Q: A glutamate on one helix of the rice response regulator ORR42 sits against two heavy-chain loops of an antibody Fv. Here are the sequences.

Target: MAFQTQGSNLRALLVEDIKVNRMILSQMLRKFQVETTVVQNGKEAVELFLGGETFDIVLTDNLMPIMTGPEAISKIRAMGATDVMIVGVSVDANSMEEFKDAGADLCVPKLKLEILEHILQETRSKKNKSSA

Starting binder: VH: QVQLVQSGAEVKKPGSSVKVSCKASGGTFSVAVLHWVRQAPGQGLEWMGIIIYASGRTYYNQRFKGRVTITADESTSTAYMELSSLRSEDTAVYYCARTSLDDETLKLRFVWGQGTLVTVSS VL: DIVMTQTPLSLSVTPGQPASISCRSSQSLLRSDGKNMLHWYLQKPGQSPQLLIYEASNRASGVPDRFSGSGSGTDFTLKISRVEAEDVGVYYCMQTLQRPFTFGQGTKLEIK

Predicted starting complex, target first:
Amino acid sequence: MAFQTQGSNLRALLVEDIKVNRMILSQMLRKFQVETTVVQNGKEAVELFLGGETFDIVLTDNLMPIMTGPEAISKIRAMGATDVMIVGVSVDANSMEEFKDAGADLCVPKLKLEILEHILQETRSKKNKSSA
Amino acid sequence: QVQLVQSGAEVKKPGSSVKVSCKASGGTFSVAVLHWVRQAPGQGLEWMGIIIYASGRTYYNQRFKGRVTITADESTSTAYMELSSLRSEDTAVYYCARTSLDDETLKLRFVWGQGTLVTVSS
Amino acid sequence: DIVMTQTPLSLSVTPGQPASISCRSSQSLLRSDGKNMLHWYLQKPGQSPQLLIYEASNRASGVPDRFSGSGSGTDFTLKISRVEAEDVGVYYCMQTLQRPFTFGQGTKLEIK
Repeated sequence: MAFQTQGSNLRALLVEDIKVNRMILSQMLRKFQVETTVVQNGKEAVELFLGGETFDIVLTDNLMPIMTGPEAISKIRAMGATDVMIVGVSVDANSMEEFKDAGADLCVPKLKLEILEHILQETRSKKNKSSA
Repeated sequence: QVQLVQSGAEVKKPGSSVKVSCKASGGTFSVAVLHWVRQAPGQGLEWMGIIIYASGRTYYNQRFKGRVTITADESTSTAYMELSSLRSEDTAVYYCARTSLDDETLKLRFVWGQGTLVTVSS
Repeated sequence: DIVMTQTPLSLSVTPGQPASISCRSSQSLLRSDGKNMLHWYLQKPGQSPQLLIYEASNRASGVPDRFSGSGSGTDFTLKISRVEAEDVGVYYCMQTLQRPFTFGQGTKLEIK
């Protein structure tokens, strides 16, 4: 079955410290023709923004060494990156509130293929409206 | 406060390489990136590239056609810029410049090194 | 590459008088969040550049309030309300909207 793409490919930042999860999520994103940058902790993520990178979507775990997902989101938003879709991944209700308080748009317990597809469709719709 | 101290002036022959160091004093506690910028005598500023410390990712100005390599050593808080295949027009002062985010105020901070004169002559 | 054009390239000012420097970019520097990714630097004689204004209009820490920045999109201005002797040097605008980051040619400010 063919994937539909509208306009330019989405640019995603995947923030995940566990190697197996990085591999699985990268493969899932590739299925949707998403240009994906992969980093292993929140500090790496924030520094990419500080260095001038832009992304359409950020997908981040909560607990990571050096800097957590919520810490990274808070810093990213403070730098003025308000248009990027930020999705927190956590099974824990306290973590979901932390993500929301930090400025995440969504928090989901697991990124399954169908959930990811929906999020990417929504992200693409927001991007197309911003460029009109 | 972070200070950036660069290595001393160098005189090089055409065709050789130079490696300039930039040491940060005050550690690497904050989120930061490092740029390299050069200035030929009597001329303006030219951006050469950037290193993203935590990931080691680098981005270069294509005007240098792959002659620039930027690296960092976290254990010594030192970054390096190497410029290869030197020409006389590469004679310039080379600066490192650090952009960081203050963990408490969440404001950007900008610090420049003192500059390193590289002279390329026969 | 985004081309940055400064005018004038040289400016001679009587102390106490105002000064104004223009910077024009070849394309808009307005980011999607409403911020203009345009910055102003001063390089005093024999020194490294120092940041004066970031994101078009915000004064950097320690910069006197006689310095102000304005403009949006492609047209930006740095103003000095009363020039002092310590303000001599070369002023650069810089864009950080997209890589490679680029500078204007510089404006040399001198005291008459």

How do the two meet?

A: That glutamate is E47, which hydrogen-bonds with the backbone of HC A32, HC Y53 and HC A54. HC and LC mark the binder's heavy and light chains, each numbered sequentially, and residues without a prefix are the target's. Nearby, HC V33 and HC T99 rest against L50. The third HC loop also reaches a second helix at K75, A78 and M79, while the LC meets the loops around E53 and G80. All structures and binding effects here, however plausible, are computed rather than measured.

Q: Is LC D33N likely to make the binder stickier toward the target?

A: No, predicted binding is about unchanged. This position in the first LC loop lies against G80 whether it holds the acid or the neutral amide. New contacts appear elsewhere, including a hydrogen bond from LC S32 to T82, without a clear benefit. The starting sequence remains the working design.

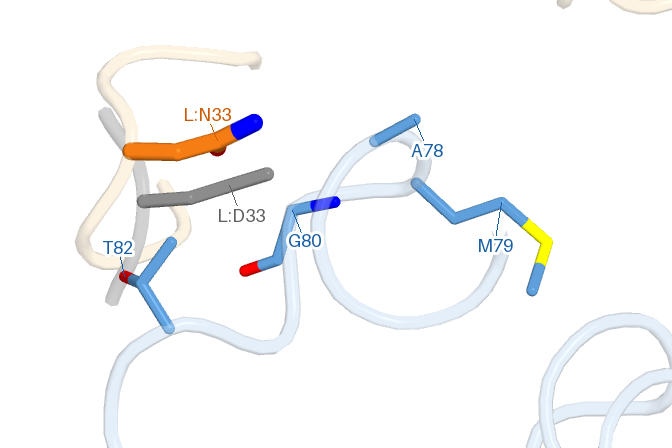
LC D33N beside A78, M79, G80 and T82, with the old side chain gray, the new one orange and target residues blue. Each close-up shows one of several predicted models, with close polar atoms joined by dashes; the text follows the consensus of the predictions, so the two can differ.

Q: If we introduce HC F29S, should we expect the binder to improve?

A: Yes, improvement is expected, and this candidate becomes the working design. Neither side chain makes steady contact with the target, so the cause is unclear. Removing the ring may let the first HC loop settle differently. Elsewhere, LC D33 gains a backbone hydrogen bond to D83.

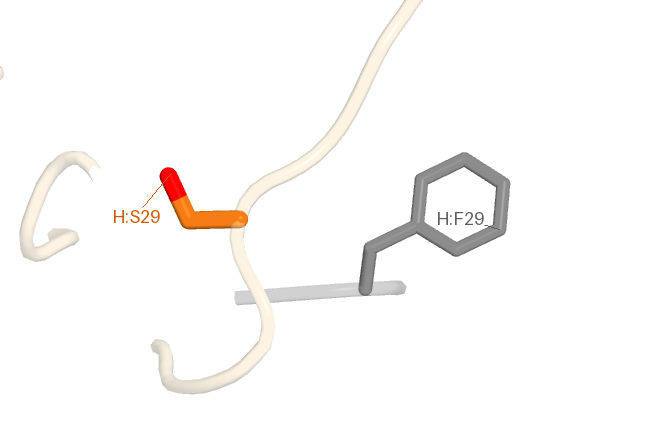
HC F29S, with no target residue near enough to draw.

Q: Could LC S32R give the binder a tighter hold on the target?

A: No, the modelled hold stays similar. Serine only grazes D83, whereas arginine forms a salt bridge with D56 but also approaches the positive K127. That repulsion, with the loss of the bond from LC D33 to D83, may cancel the gains. Serine stays.

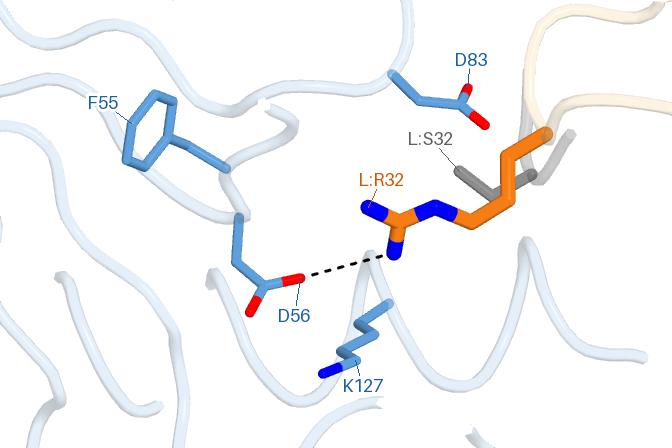
LC S32R with F55, D56, D83 and K127.

Q: Is HC V33R likely to make the binder stickier?

A: No, it is predicted to be far less sticky, and it is dropped. Valine nestles against E47, L50 and G51, but with arginine the binder finds no reliable placement. A positive charge might seem to suit E47, yet this snug, partly nonpolar spot probably lacks room for a long charged side chain.

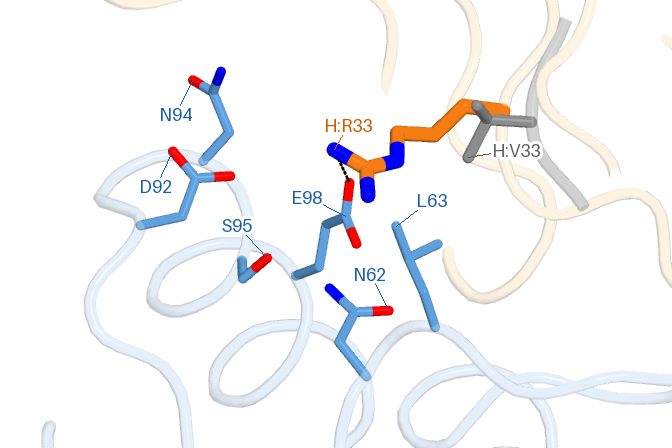
HC V33R with N62, L63, D92, N94, S95 and E98.

Q: With HC T99I and LC D33N together, should we expect improvement?

A: No, expect a large decline. Threonine sits against L50, while isoleucine only skims L50 and E47. The LC asparagine trades the backbone bond to D83 for a hydrogen bond to the backbone of A78. The whole binder shifts, and HC V31 leaves K43 and V46. Extra bulk beside L50 may be responsible, though this candidate does not separate the substitutions. The pair is set aside.

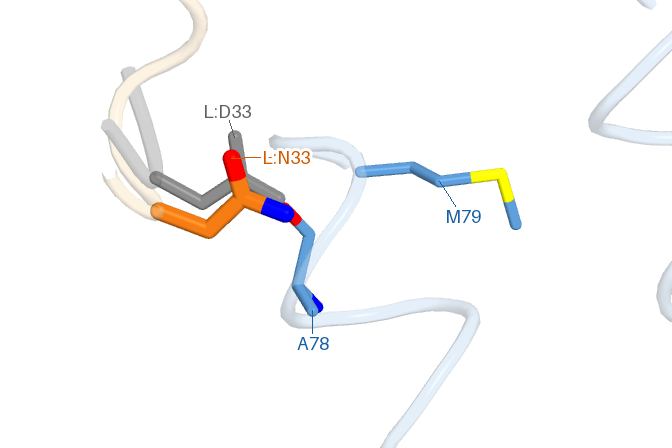
LC D33N with A78 and M79.

Q: Could HC V33H with HC T99V tighten the hold?

A: No, the predicted hold is far looser, and neither is kept. Both original residues lean on L50, and after their replacement no dependable binding arrangement emerges. Histidine adds bulk and polarity, while valine removes threonine's hydroxyl. Either or both could be at fault.

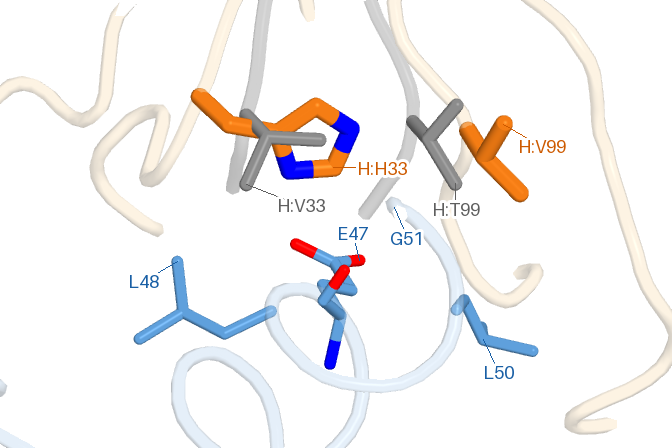
HC V33H and HC T99V with E47, L48, L50 and G51.

Q: Is LC S32T likely to make the binder stickier?

A: No, computed binding is much the same. Threonine turns serine's glancing contact with D83 into a hydrogen bond, but LC D33 loses its backbone bond to that same residue. This looks like an even exchange, and the working design stands.

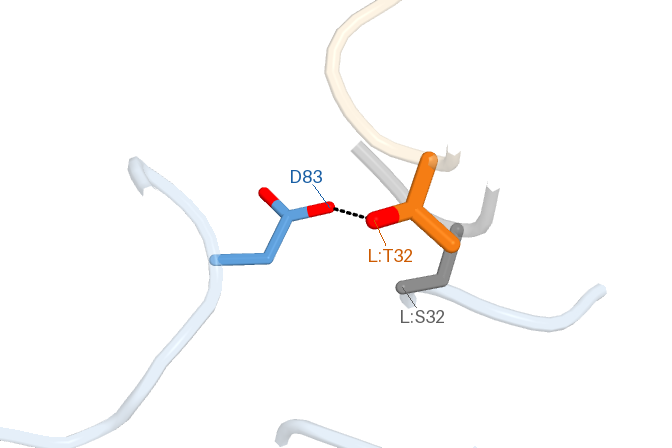
LC S32T beside D83.

Q: If we introduce HC S100G, should the binder improve?

A: No, expect no meaningful change. Serine and glycine both just brush L50 from the third HC loop, which suggests that this side chain contributes little. HC V31 loses its contact with K43, and the substitution is not carried forward.

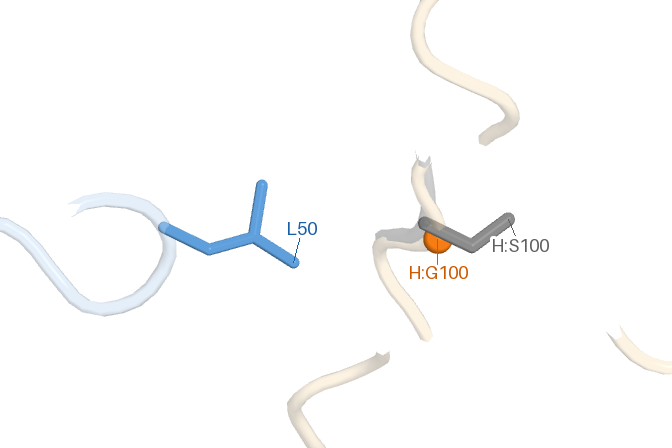
HC S100G beside L50.

Q: Could HC I50T give a tighter hold?

A: No, a looser hold is predicted, so isoleucine stays. From the second HC loop it lies against G51, while threonine makes no lasting contact. Glycine has no side chain to offer, so the binder probably has to supply the reach, and the shorter, more polar threonine falls short.

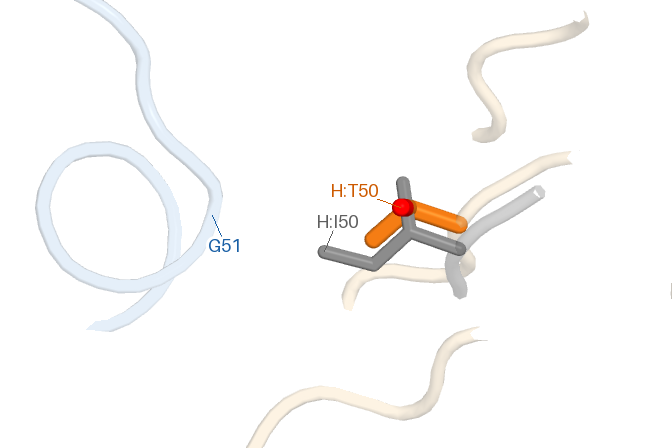
HC I50T with G51.

Q: Are HC I52L and HC Y53L together likely to make the binder stickier?

A: Yes, it is predicted to be stickier, and both enter the working design. Their own contacts persist: HC L52 lies against E47 and L48, and HC L53 keeps the backbone bond to E47. HC S55 gains a backbone bond to E47, while HC A32 loses its own, HC S30 loses one to K43, and HC V33 leaves G51. The second HC loop may fit around the glutamate better, but neither leucine can be credited alone.

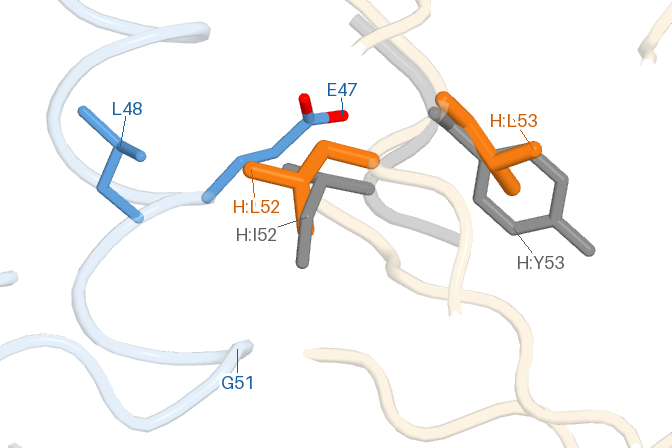
HC I52L and HC Y53L with E47, L48 and G51.

Q: Should we expect HC L106V to improve the binder?

A: No, expect little difference. The smaller valine still reaches A78, so either nonpolar side chain seems adequate there. Elsewhere, gains such as a hydrogen bond from HC Y59 to E53 come with losses such as the salt bridge from HC D103 to K75. Leucine is retained.

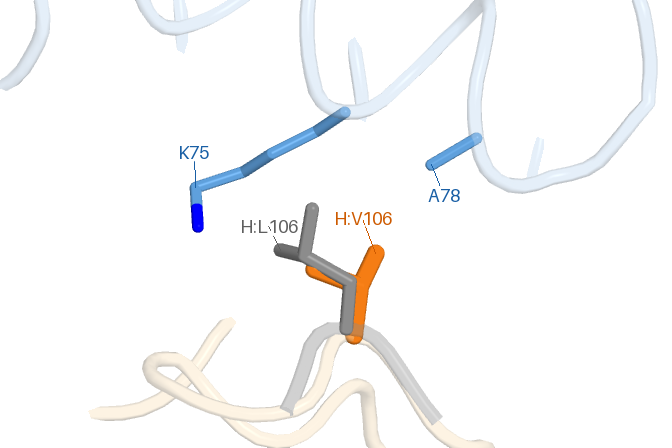
HC L106V with K75 and A78.

Q: Could LC D33N tighten the hold of the current working design?

A: Yes, the modelled hold is tighter, and the substitution is adopted. In this design aspartate simply rests against G80, whereas asparagine hydrogen-bonds to its backbone. An amide can donate a hydrogen bond to a backbone carbonyl, which a charged aspartate cannot. The same substitution makes no such bond in the starting design and is neutral there, so its value appears to depend on the HC changes adopted since.

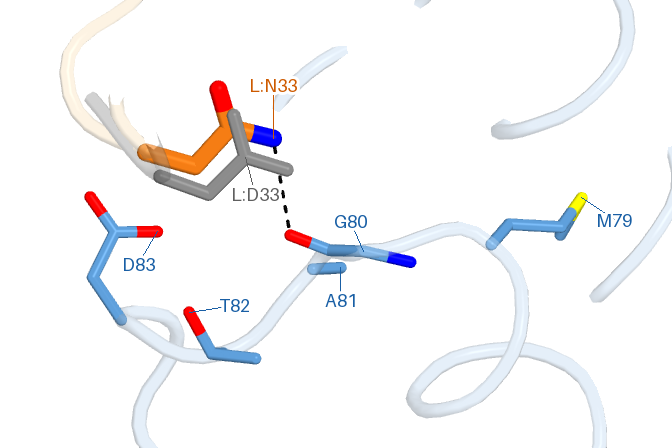
LC D33N with M79, G80, A81, T82 and D83.

Q: Is HC A32Y likely to make the binder stickier?

A: No, it is predicted to be less sticky, and alanine stays. Tyrosine, like alanine, only grazes E47 and L50, so the large ring adds no firm contact. Neighboring contacts rearrange and LC R31 leaves T54, but these changes do not clearly explain the decline.

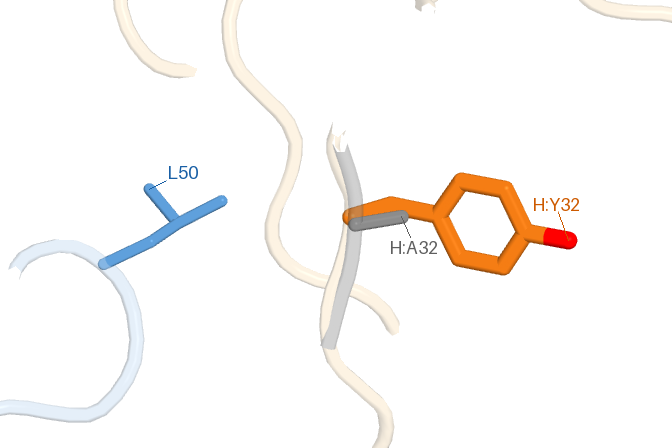
HC A32Y beside L50.

Q: If we introduce LC R99N, should we expect improvement?

A: No, expect a decline. Arginine in the third LC loop forms a salt bridge with E53. Asparagine instead lies against F3, with a hydrogen bond between their backbones, and the bonds from HC S55 to E47 and LC S32 to D83 disappear. The new contact apparently cannot make up for the charge pair and those bonds, so arginine remains.

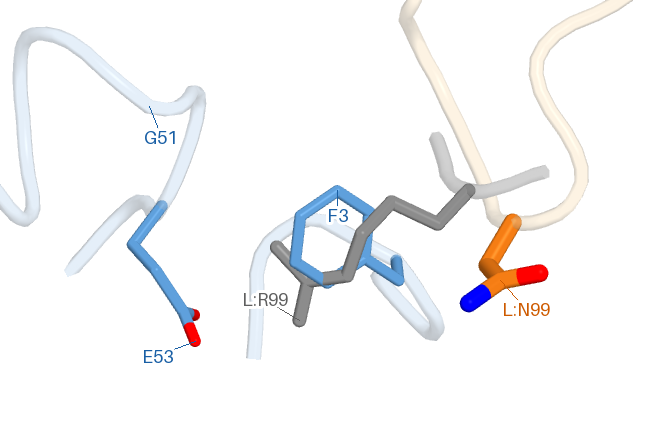
LC R99N with F3, G51 and E53.

Q: Could LC K35Y give a tighter hold?

A: No, the predicted hold stays similar. Lysine and tyrosine both lie against G80, suggesting that this contact needs some surface but not a positive charge. The working design keeps lysine.

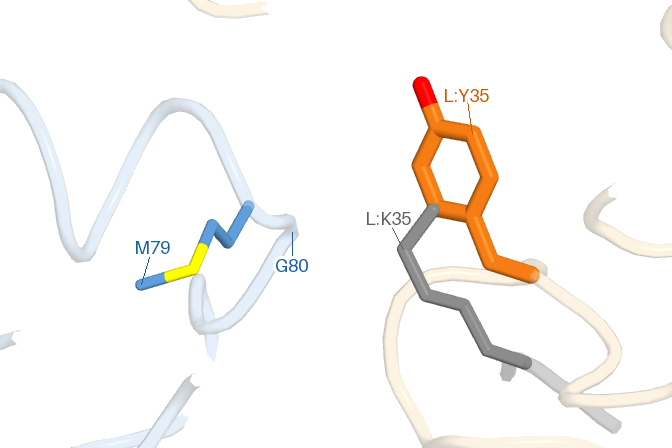
LC K35Y with M79 and G80.

Q: Is LC R31H likely to make the binder stickier?

A: No, it is expected to be less sticky, so arginine is kept. Histidine still touches T54, as arginine does, but the hydrogen bonds from HC S55 to E47 and LC S32 to D83 are lost. The shorter, mostly neutral side chain may alter how the binder sits, making the cost indirect.

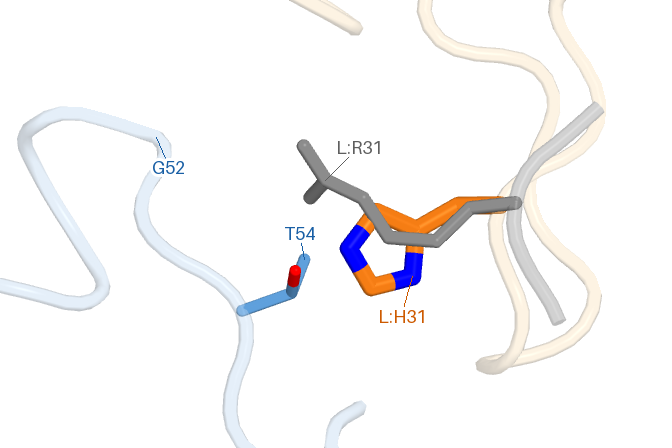
LC R31H with G52 and T54.

Q: Which design comes out best overall?

A: The one carrying HC F29S, HC I52L, HC Y53L and LC D33N. It is predicted to bind far better than the start, and its interface is modelled with confidence.

Final binder: VH: QVQLVQSGAEVKKPGSSVKVSCKASGGTSSVAVLHWVRQAPGQGLEWMGIILLASGRTYYNQRFKGRVTITADESTSTAYMELSSLRSEDTAVYYCARTSLDDETLKLRFVWGQGTLVTVSS VL: DIVMTQTPLSLSVTPGQPASISCRSSQSLLRSNGKNMLHWYLQKPGQSPQLLIYEASNRASGVPDRFSGSGSGTDFTLKISRVEAEDVGVYYCMQTLQRPFTFGQGTKLEIK

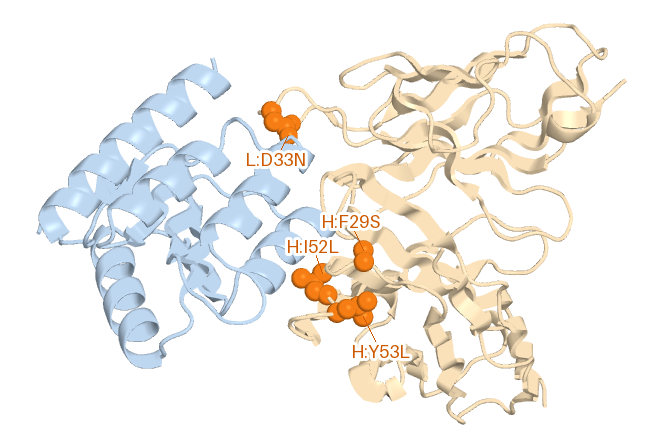
The whole final complex, with the target pale blue, the binder pale orange and the side chains that differ from the start as orange spheres.

Q: What does this target want from a binder?

A: The predictions favor a loop that cups E47, with backbone hydrogen bonds from HC L53, HC A54 and HC S55, plus the serine's hydroxyl. Around it they favor compact or aliphatic side chains: HC V31 against K43 and V46, HC L52 against L48, and HC V33 and HC T99 against L50. The two leucines help as a pair, and HC S29 helps without steady contact of its own.

On the second helix, the modelled interface uses nonpolar HC L101 against K75 and M79, and leucine or valine at HC 106 against A78. Charges pair up between HC D103 and K75 and between LC R99 and E53. Polar groups complete the rim, with HC R57 bonding to the backbone of V38, LC S32 to D83 and, once the HC changes are present, LC N33 to the backbone of G80.

The predictions argue most strongly against crowding L50, as arginine at HC 33 probably does and the paired substitutions involving HC 99 may. They also disfavor tyrosine at HC 32, threonine at HC 50, and trading LC R31 or LC R99 for the shorter residues tried. An added contact at the rim is not enough to predict a gain, since it often comes with the loss of another.